Target, a monooxygenase from Actinomycetes (possibly one domain of it): MWAVIGVWDIDADAIEPLRDQLTLMASSKIGLPGFVHGTWTRDGHMIQVYADEADARRYHQAMIDQGAVEPPGVRNVVWAVAEVGAESDASGWTDRAGQHHPPTTSPEPPG
Starting design, a nanobody numbered sequentially along the chain: EVQLVESGGGLVQAGGSLRLSCVASGITGNTGLTAWYRQPPGNERDWVATILGDLTDYADSVKGRFTVSRDNAKNTLYLQMNSLEPEDTATYYCWDERYLIWGQGTLVTVSS

Computed backbone of the complex, before any changes:
């Protein structure tokens, strides 16, 4: 899995208009090839995870290629692609190969 | 100044077709993520379709009936809507993620 990571520095008066758009950011991604999940913070930071490197880099590069005037009060600090090493959630954790491991209910005896 | 302007809405009978346009101005490229949303009367805004470069995807409720396309020479995104149903009645908006903007919307009314 591969992540696209965005971090922005956002002026206090620019945050509320951004919050109205977070749902649009989230909902617009669910059908993209290879999209696994994404998280957008109320401060406008995000991580999106894709199954394959090519899918992550396609989204990442498309936003660069569009060119940019940042919205007023919004400055990009990080725009990066990185390989996911591991993930977890309340149902268990997912290893580097994408295999899910549910929580263990009791430890096994030694040996 | 970056602007998106939707047009092409109107009254159509069920089973009919419409093509919506989203004209972008002040944008130097058109490779980022753009999406169509709709807001039915008295309801929240729902995702309809996404385009990212040449990749497209659609909400389940419109798959097979709606098609997005792009004319880069005109900086225009299209939504072709076929086999329209009364449930498709809504104000339709285009949204650009890179510039964090959307237009005024265009009303589509589908009568039974």
């Amino acid at each position: 899995m591969w992540a696209v990571i965005g971090v922005w520095d956002i002026d206090a008066d620019a945050i509320e208009p951004l919050r109205d758009q977070l749902t649009l950011m989230a909902s617009s991604k669910i059908g993209l090839p290879g999209f696994v999940h994404g998280t957008w913070t109320r401060d406008g930071h995000m991580i999106q995870v894709y199954a394959d490197e090519a899918d992550a880099r396609r989204y990442h590069q498309a936003m660069i290629d569009q060119g940019a005037v940042e919205p007023p009060g919004v400055r990009n600090v990080v725009w990066a692609v990185a390989e996911v090493g591991a993930e977890s959630d309340a149902s268990g954790w997912t290893d580097r190969a994408g295999q899910h491991h549910p929580p263990t209910t009791s430890p096994e005896p030694p040996g | 100044e970056v602007q998106l302007v939707e047009s092409g809405g109107g009254l159509v009978q069920a089973g009919g077709s419409l093509r919506l346009s989203c004209v972008a101005s002040g944008i130097t490229g058109n490779t980022g993520l753009t999406a169509w949303y709709r807001q039915p009367p008295g309801n929240e805004r729902d995702w309809v379709a996404t385009i990212l470069g040449d990749l497209t995807d659609y909400a389940d409720s419109v798959k097979g009936r709606f098609t997005v396309s792009r004319d880069n020479a005109k900086n225009t995104l299209y939504l072709q809507m076929n086999s329209l149903e009364p449930e498709d009645t809504a104000t339709y908006y285009c949204w650009d993620e890179r510039y964090l903007i959307w237009g005024q919307g265009t009303l589509v009314t589908v009568s039974s």

Every structure and binding effect described here is a computational prediction; none comes from an experiment.

## Step 1: Leu33 and Leu52

This step puts tyrosine in place of Leu33 and isoleucine in place of Leu52, and predicted binding is weaker. Leu33, in the binder's CDR1, packs on the target's Lys29. Leu52, in CDR2, packs on the target's Leu32, Tyr59 and Ala62. The model does not settle on a trustworthy pose for the double mutant, so its new contacts are unknown and the loss cannot be assigned to either mutation. Both leucines stay.

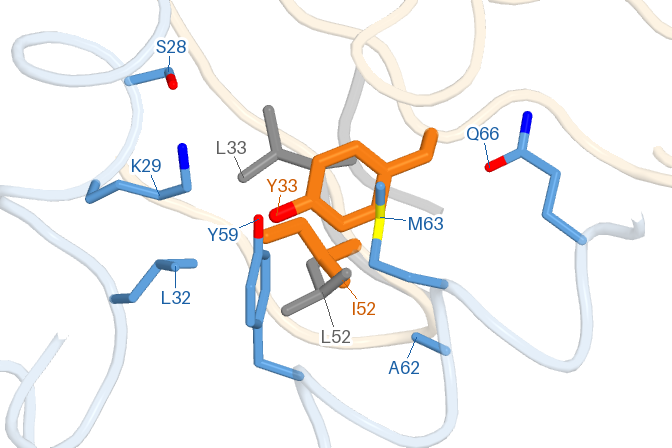
Tyrosine in place of Leu33 and isoleucine in place of Leu52, laid onto the earlier pose, with old side chains gray, new ones orange and target residues, including Lys29, Tyr59 and Ala62, blue. Only one of the repeated predictions is pictured each time, with dashes for its possible hydrogen bonds; a bond that most other predictions lack is treated as absent in the text.

## Step 2: Leu52 and Tyr99

With aspartate in place of Leu52 and valine in place of Tyr99, the design is much less likely to bind, by the model. Leu52 is the nonpolar CDR2 contact from the previous step; Tyr99, in CDR3, only grazes the target around Gln66 to Pro71. Again no reliable pose emerges. A charged aspartate probably suits the surface of Leu32 and Ala62 poorly, but the pair leaves the share of each mutation open. The working design is unchanged.

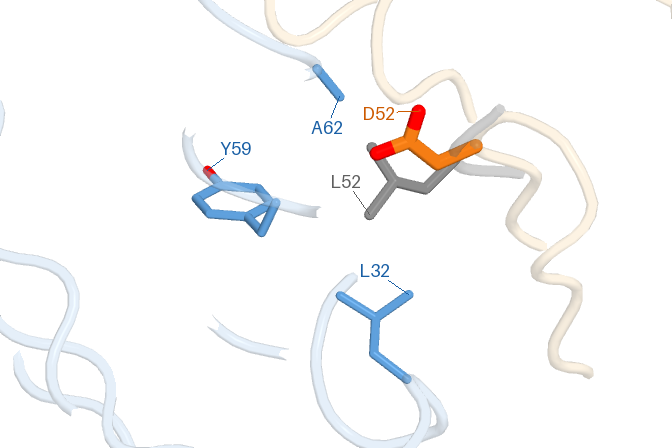
Aspartate in place of Leu52, laid onto the earlier pose, near the target's Leu32, Tyr59 and Ala62.

## Step 3: Leu52 alone

Isoleucine in place of Leu52, now on its own, improves predicted binding. The new side chain keeps its packing on the target's Tyr59 and Ala62, gives up Leu32, and adds Lys29 and Met63. The whole pose shifts too: the binder's Asn30 and Leu33 gain hydrogen bonds to the target, while Leu55 loses its packing on Pro33. The likely reason is that a branched nonpolar side chain still fits this mostly nonpolar patch. The result also suggests that isoleucine was not the problem in the first step. Ile52 is carried forward.

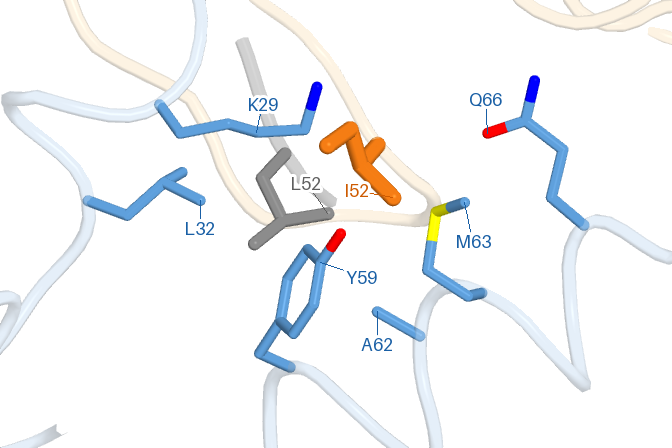
Isoleucine in place of Leu52, with the target's Lys29, Tyr59, Ala62 and Met63 among the residues drawn.

## Step 4: Asp57 and Ile101

Glycine in place of Asp57 and histidine in place of Ile101 together give a large increase in predicted affinity. Asp57, in CDR2, packs on the target's Gly31 and hydrogen-bonds to its backbone; Gly57 hardly meets the target. Ile101, in CDR3, has no steady contact, and His101 comes only loosely near Gln21. Elsewhere, the binder's Tyr37 gains a hydrogen bond to the backbone of Ser28 and Trp47 packs on Ile30 and Gly31, while hydrogen bonds from Asn30 and Thr31 disappear. These mixed changes do not explain so large a gain, and neither mutation can claim it alone. Both are carried forward.

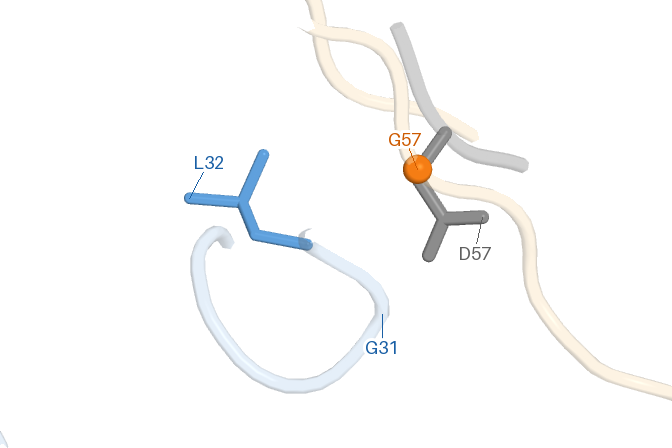
Glycine in place of Asp57, beside the target's Gly31 and Leu32.

## Step 5: Leu33 to an acid

Glutamate in place of Leu33 makes predicted binding much weaker. The new acid does find partners on the target, forming a salt bridge with Lys29 and a hydrogen bond to Ser28. But the binder's Glu97, in CDR3, loses its own salt bridge with Lys29, and Tyr37 loses its hydrogen bond to the Ser28 backbone. Two negative side chains probably compete for one lysine, so the new bridge replaces a contact instead of adding one. Leu33 stays.

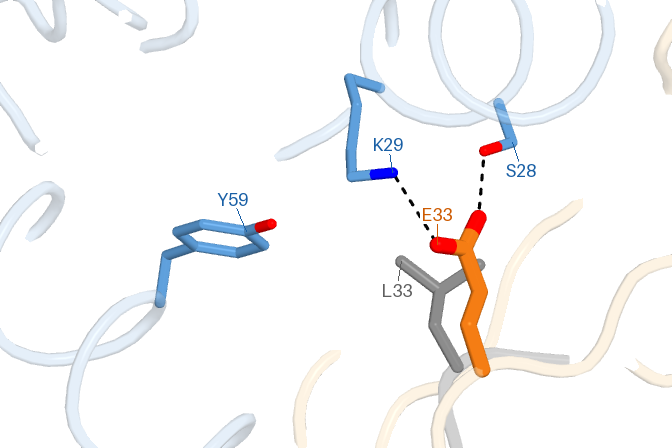
Glutamate in place of Leu33, near the target's Ser28, Lys29 and Tyr59.

## Step 6: Leu55 to an amide

Glutamine in place of Leu55 underperforms the working design in silico. Leu55, in CDR2, packs on the target's Pro33, Arg58 and Tyr59. Gln55 keeps the first two and exchanges its packing on Tyr59 for a hydrogen bond to that residue's backbone. Nearby, the binder's Ile52 loses Ala62, and Leu100 loses Pro17. The polar amide is probably a poorer match than leucine for this largely nonpolar contact, even with its new hydrogen bond. Leu55 is retained.

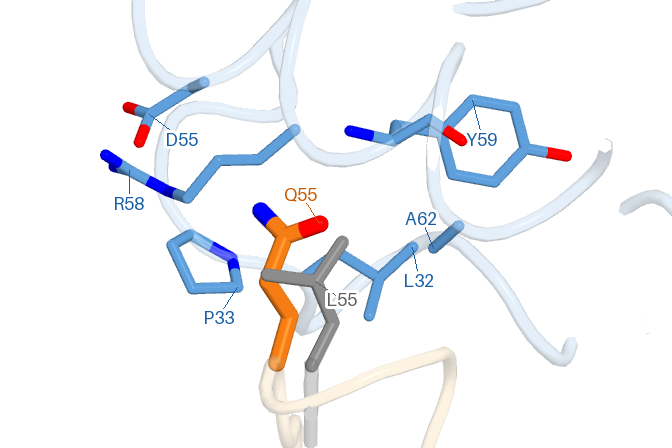
Glutamine in place of Leu55, with the target's Pro33, Arg58 and Tyr59 among the residues drawn.

## Step 7: Leu33 to an aromatic ring

Phenylalanine in place of Leu33 reduces predicted binding. The ring leaves the target's Lys29 and packs on Met63 and Ala68 instead. The binder's Thr50 loses its packing on Ser28, although Leu55, Trp95 and Arg98 each pick up a contact. The larger ring is perhaps too big for the space leucine fills, so it settles elsewhere and disturbs its surroundings. Leu33 remains in the working design.

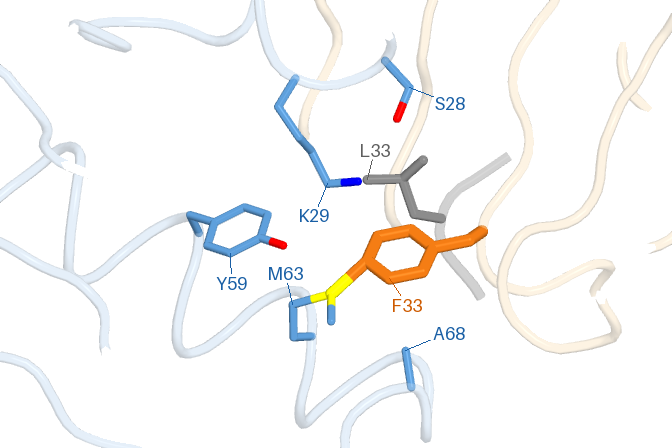
Phenylalanine in place of Leu33, with the target's Lys29, Met63 and Ala68 among the residues drawn.

## Step 8: Glu97 and Leu100

Aspartate in place of Glu97 and phenylalanine in place of Leu100 leave predicted affinity far lower. Both positions are in CDR3. Glu97 packs on the target's Met25 and forms a salt bridge with Lys29; Asp97 does neither, probably because its side chain is shorter. Leu100 packs on Pro17, Leu18 and Gln21, and its backbone hydrogen-bonds to Gln21. Phe100 keeps only the packing on Leu18 and Gln21. Since the mutations arrive together, their separate costs are unknown. Neither is kept.

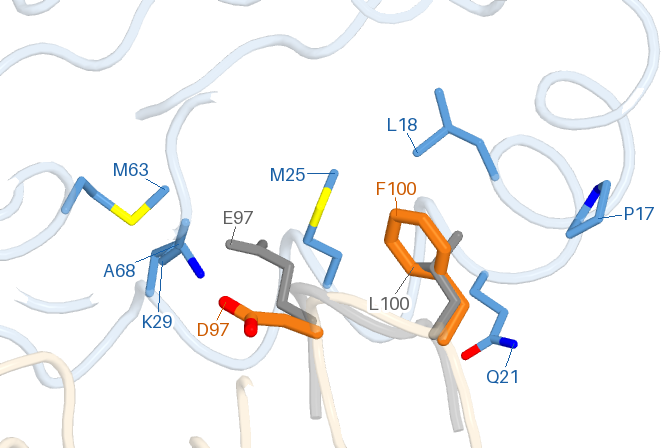
Aspartate in place of Glu97 and phenylalanine in place of Leu100, with the target's Pro17, Leu18, Gln21 and Lys29 among the residues drawn.

## Step 9: Thr31 and Gly57

Arginine in place of Thr31 and asparagine in place of Gly57 make the design far less likely to bind, by the model. Neither original residue does much here: Thr31, in CDR1, only brushes the target's Gln66, and Gly57 comes lightly near Gly31 and Leu32. The mutant has no dependable pose, so the contacts cannot explain the drop or divide it between the two. Both mutations are dropped.

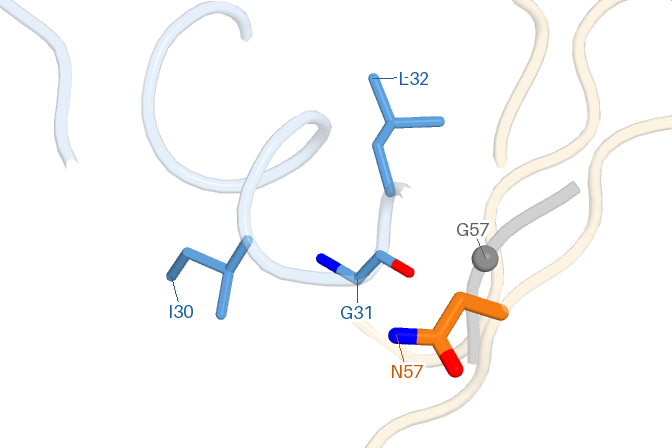
Asparagine in place of Gly57, near the target's Ile30, Gly31 and Leu32.

## Step 10: Thr50 to a longer side chain

With methionine in place of Thr50, predicted binding is much weaker. Thr50, in CDR2, packs on the target's Ser28, and its side chain hydrogen-bonds to that residue's backbone. Met50 packs more widely, on Ser28, Lys29 and Leu32, but the hydrogen bond is gone, as is the one from the binder's Tyr37 to the same backbone. Methionine's side chain cannot replace threonine's hydroxyl as a strong hydrogen-bonding group, and the extra packing does not appear to compensate. Thr50 stays.

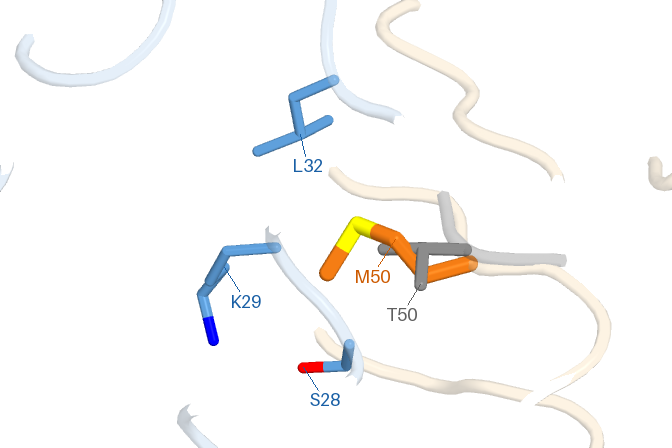
Methionine in place of Thr50, near the target's Ser28, Lys29 and Leu32.

## Step 11: Trp95 and Leu100

Phenylalanine in place of Trp95 and lysine in place of Leu100 severely reduce predicted binding. In CDR3, Trp95 hydrogen-bonds to the target's Gln21 and packs on Leu24 and Met25; Phe95 keeps only Met25. Lys100 holds Leu18 and gains Met25, but loses Pro17, Gln21 and the backbone hydrogen bond. The binder's Trp102 takes up a hydrogen bond to Gln21, yet Tyr37 loses two, to Ser27 and Ser28. Phenylalanine's ring has no hydrogen-bonding group, which may be part of the cost, though the pair cannot be separated. The working design stands.

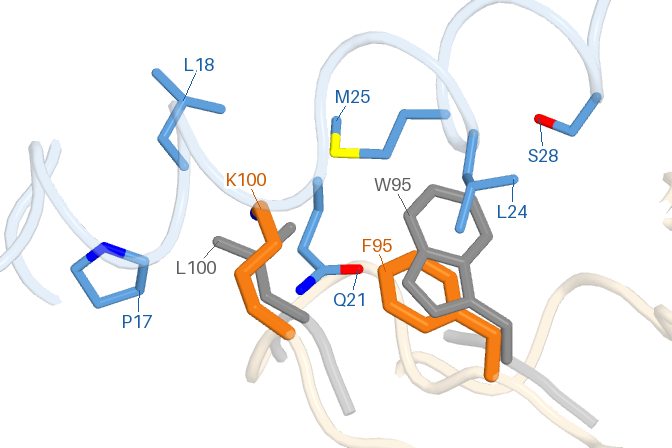
Phenylalanine in place of Trp95 and lysine in place of Leu100, with the target's Leu18, Gln21, Leu24 and Met25 among the residues drawn.

## Step 12: Ile52 and Arg98

Valine in place of Ile52 and asparagine in place of Arg98 outperform the working design in silico. The direct contacts hardly change: Val52 packs on the target's Ala62, Met63 and Gln66 as Ile52 did, and Asn98, in CDR3, keeps Arg98's packing on Pro71 and hydrogen bond to the Gly67 backbone. Around them, Thr31 gains a backbone hydrogen bond to Gln66 and Leu33 packs on Met63. Those additions may help, but the contacts do not show which mutation matters. Both are carried forward.

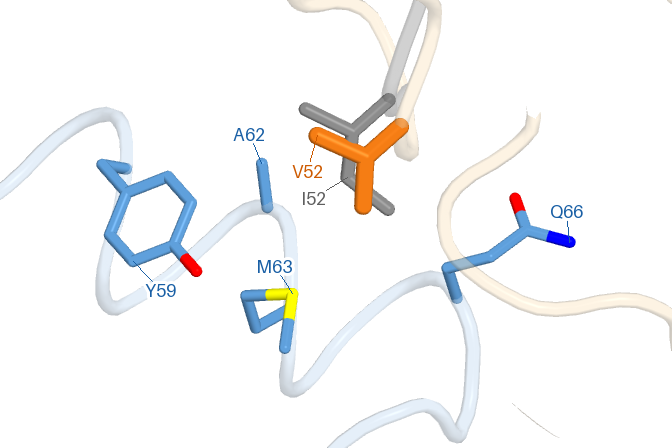
Valine in place of Ile52, near the target's Tyr59, Ala62, Met63 and Gln66.

## Step 13: Tyr58

Asparagine in place of Tyr58 leaves predicted binding essentially unchanged. This CDR2 residue lies at the margin, with only slight contact to the target's Gly31 before and after. With so little touching the target, there is probably little to gain or lose. The working design keeps Tyr58.

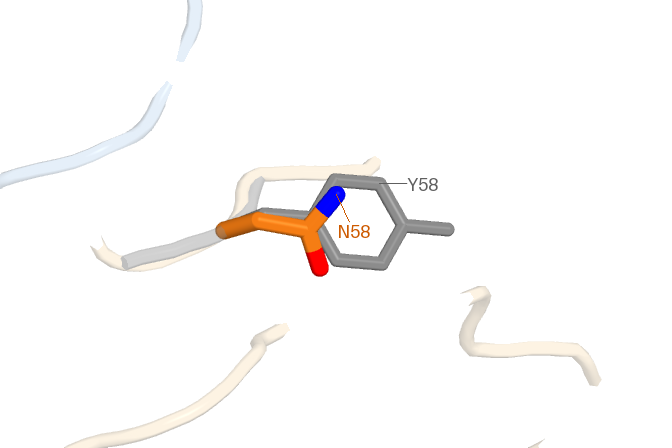
Asparagine in place of Tyr58, with no target residue close enough to be drawn.

## Step 14: Val52 and Leu55

Glutamate in place of Val52 and isoleucine in place of Leu55 cause a large drop in predicted affinity. Glu52 forms a salt bridge with the target's Lys29, hydrogen-bonds to Gln66 and packs on Tyr59, but abandons Ala62 and Met63. Ile55 keeps Arg58 and Tyr59 while losing Leu32, Pro33 and Ala62. Placing a charge where a nonpolar side chain packed is a plausible part of the cost, though Ile55 may contribute. Val52 and Leu55 remain.

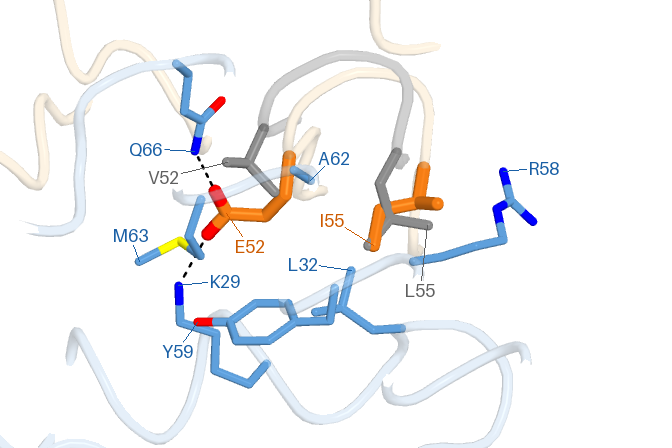
Glutamate in place of Val52 and isoleucine in place of Leu55, with the target's Lys29, Leu32, Tyr59 and Met63 among the residues drawn.

## Step 15: Thr31 alone

Valine in place of Thr31 weakens predicted binding. Thr31 now hydrogen-bonds to the target's Gln66 through its backbone; Val31 merely grazes that residue. Valine has a backbone too, so the lost bond probably reflects a small shift in the loop, not a missing side-chain group. Thr31 stays.

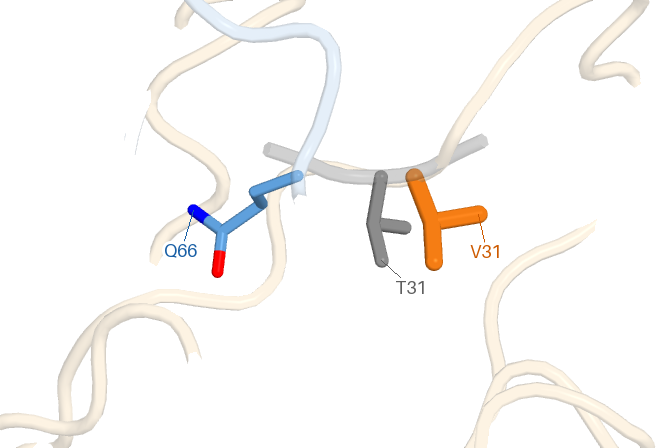
Valine in place of Thr31, beside the target's Gln66.

## Step 16: Thr50 to a large aromatic

Tryptophan in place of Thr50 makes predicted binding much weaker. Thr50 still hydrogen-bonds to the backbone of the target's Ser28, and it now packs on Leu32. No convincing pose is found for Trp50, so its contacts remain unknown. Its bulk is the likeliest difficulty, in keeping with the poor result for the longer methionine. Thr50 is retained.

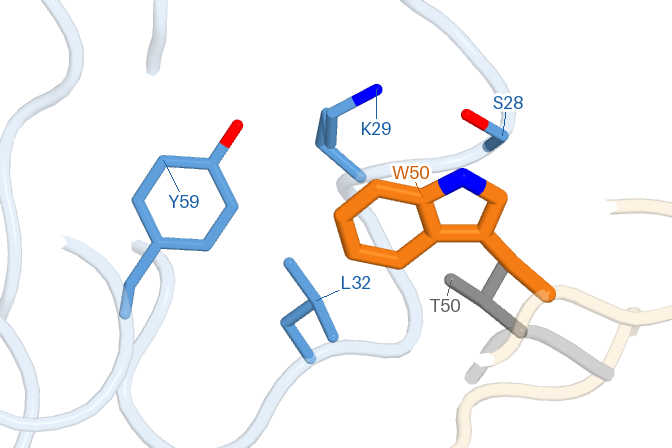
Tryptophan in place of Thr50, near the target's Ser28, Lys29, Leu32 and Tyr59.

## Step 17: Val52 and Gly53

Phenylalanine in place of Val52 and aspartate in place of Gly53 greatly reduce predicted binding. Phe52 keeps all of valine's packing and adds the target's Tyr59. Gly53, also in CDR2, offers a backbone hydrogen bond to Gln66; Asp53 still bonds to and packs on Gln66, but lies close to the target's Asp65. Repulsion between these like charges may contribute, and Thr31 also loses its backbone bond to Gln66. The pair does not reveal which mutation costs more. Neither is adopted.

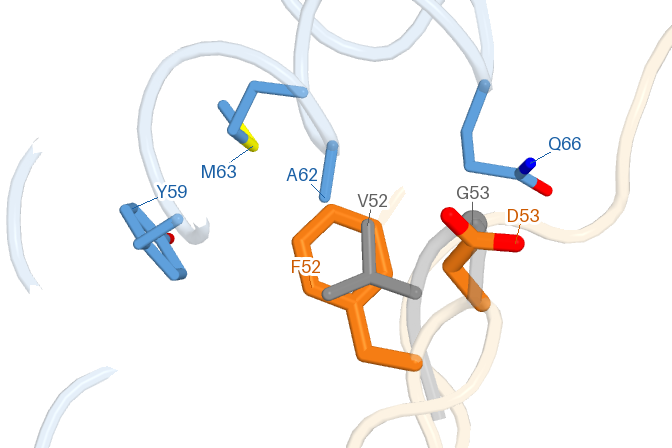
Phenylalanine in place of Val52 and aspartate in place of Gly53, near the target's Tyr59, Ala62, Met63 and Gln66.

## The resulting design

The best design is the one carrying Val52, Gly57, Asn98 and His101. By the model, it is far more likely to bind than the starting design.

Best design: EVQLVESGGGLVQAGGSLRLSCVASGITGNTGLTAWYRQPPGNERDWVATIVGDLTGYADSVKGRFTVSRDNAKNTLYLQMNSLEPEDTATYYCWDENYLHWGQGTLVTVSS

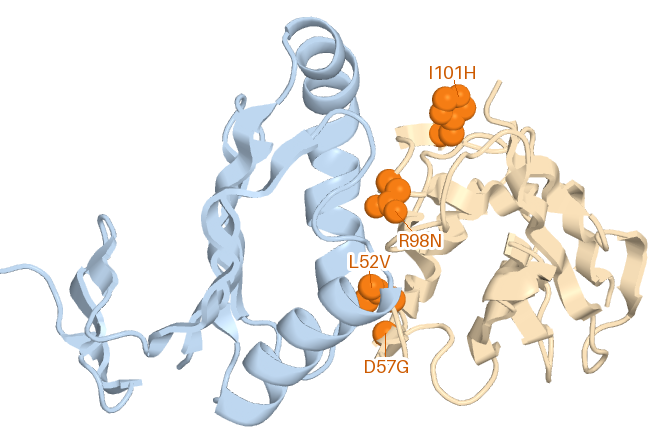
The whole complex, with the target pale blue, the binder pale orange, and the side chains that differ from the start shown as orange spheres.

## What this target wants from a binder

The predictions favor a compact, nonpolar residue at position 52, against the target's Ala62 and Met63. Isoleucine beats leucine on its own; valine does well only in company with Asn98. Acids and phenylalanine there appear only in losing pairs, so the warning against them is less certain.

Position 50 favors threonine, small and able to hydrogen-bond to the Ser28 backbone; larger replacements lose heavily. Position 33 favors leucine, since glutamate and phenylalanine each lose alone. Leucine also suits position 55, where glutamine loses, and threonine is preferred to valine at 31.

In CDR3, Trp95 and Leu100 cover the target's helix around Leu18, Gln21 and Leu24, while Glu97 pairs with Lys29. These look worth keeping, but they were changed only in pairs. A second acid near Lys29 is best avoided when it draws that lysine away from Glu97.

Gly57 with His101, and Asn98 with Val52, are favored as pairs; their individual contributions are unresolved. Position 58 seems tolerant of change. Overall, the predictions favor close nonpolar packing, with a few well-placed hydrogen bonds and one salt bridge, over added bulk or charge.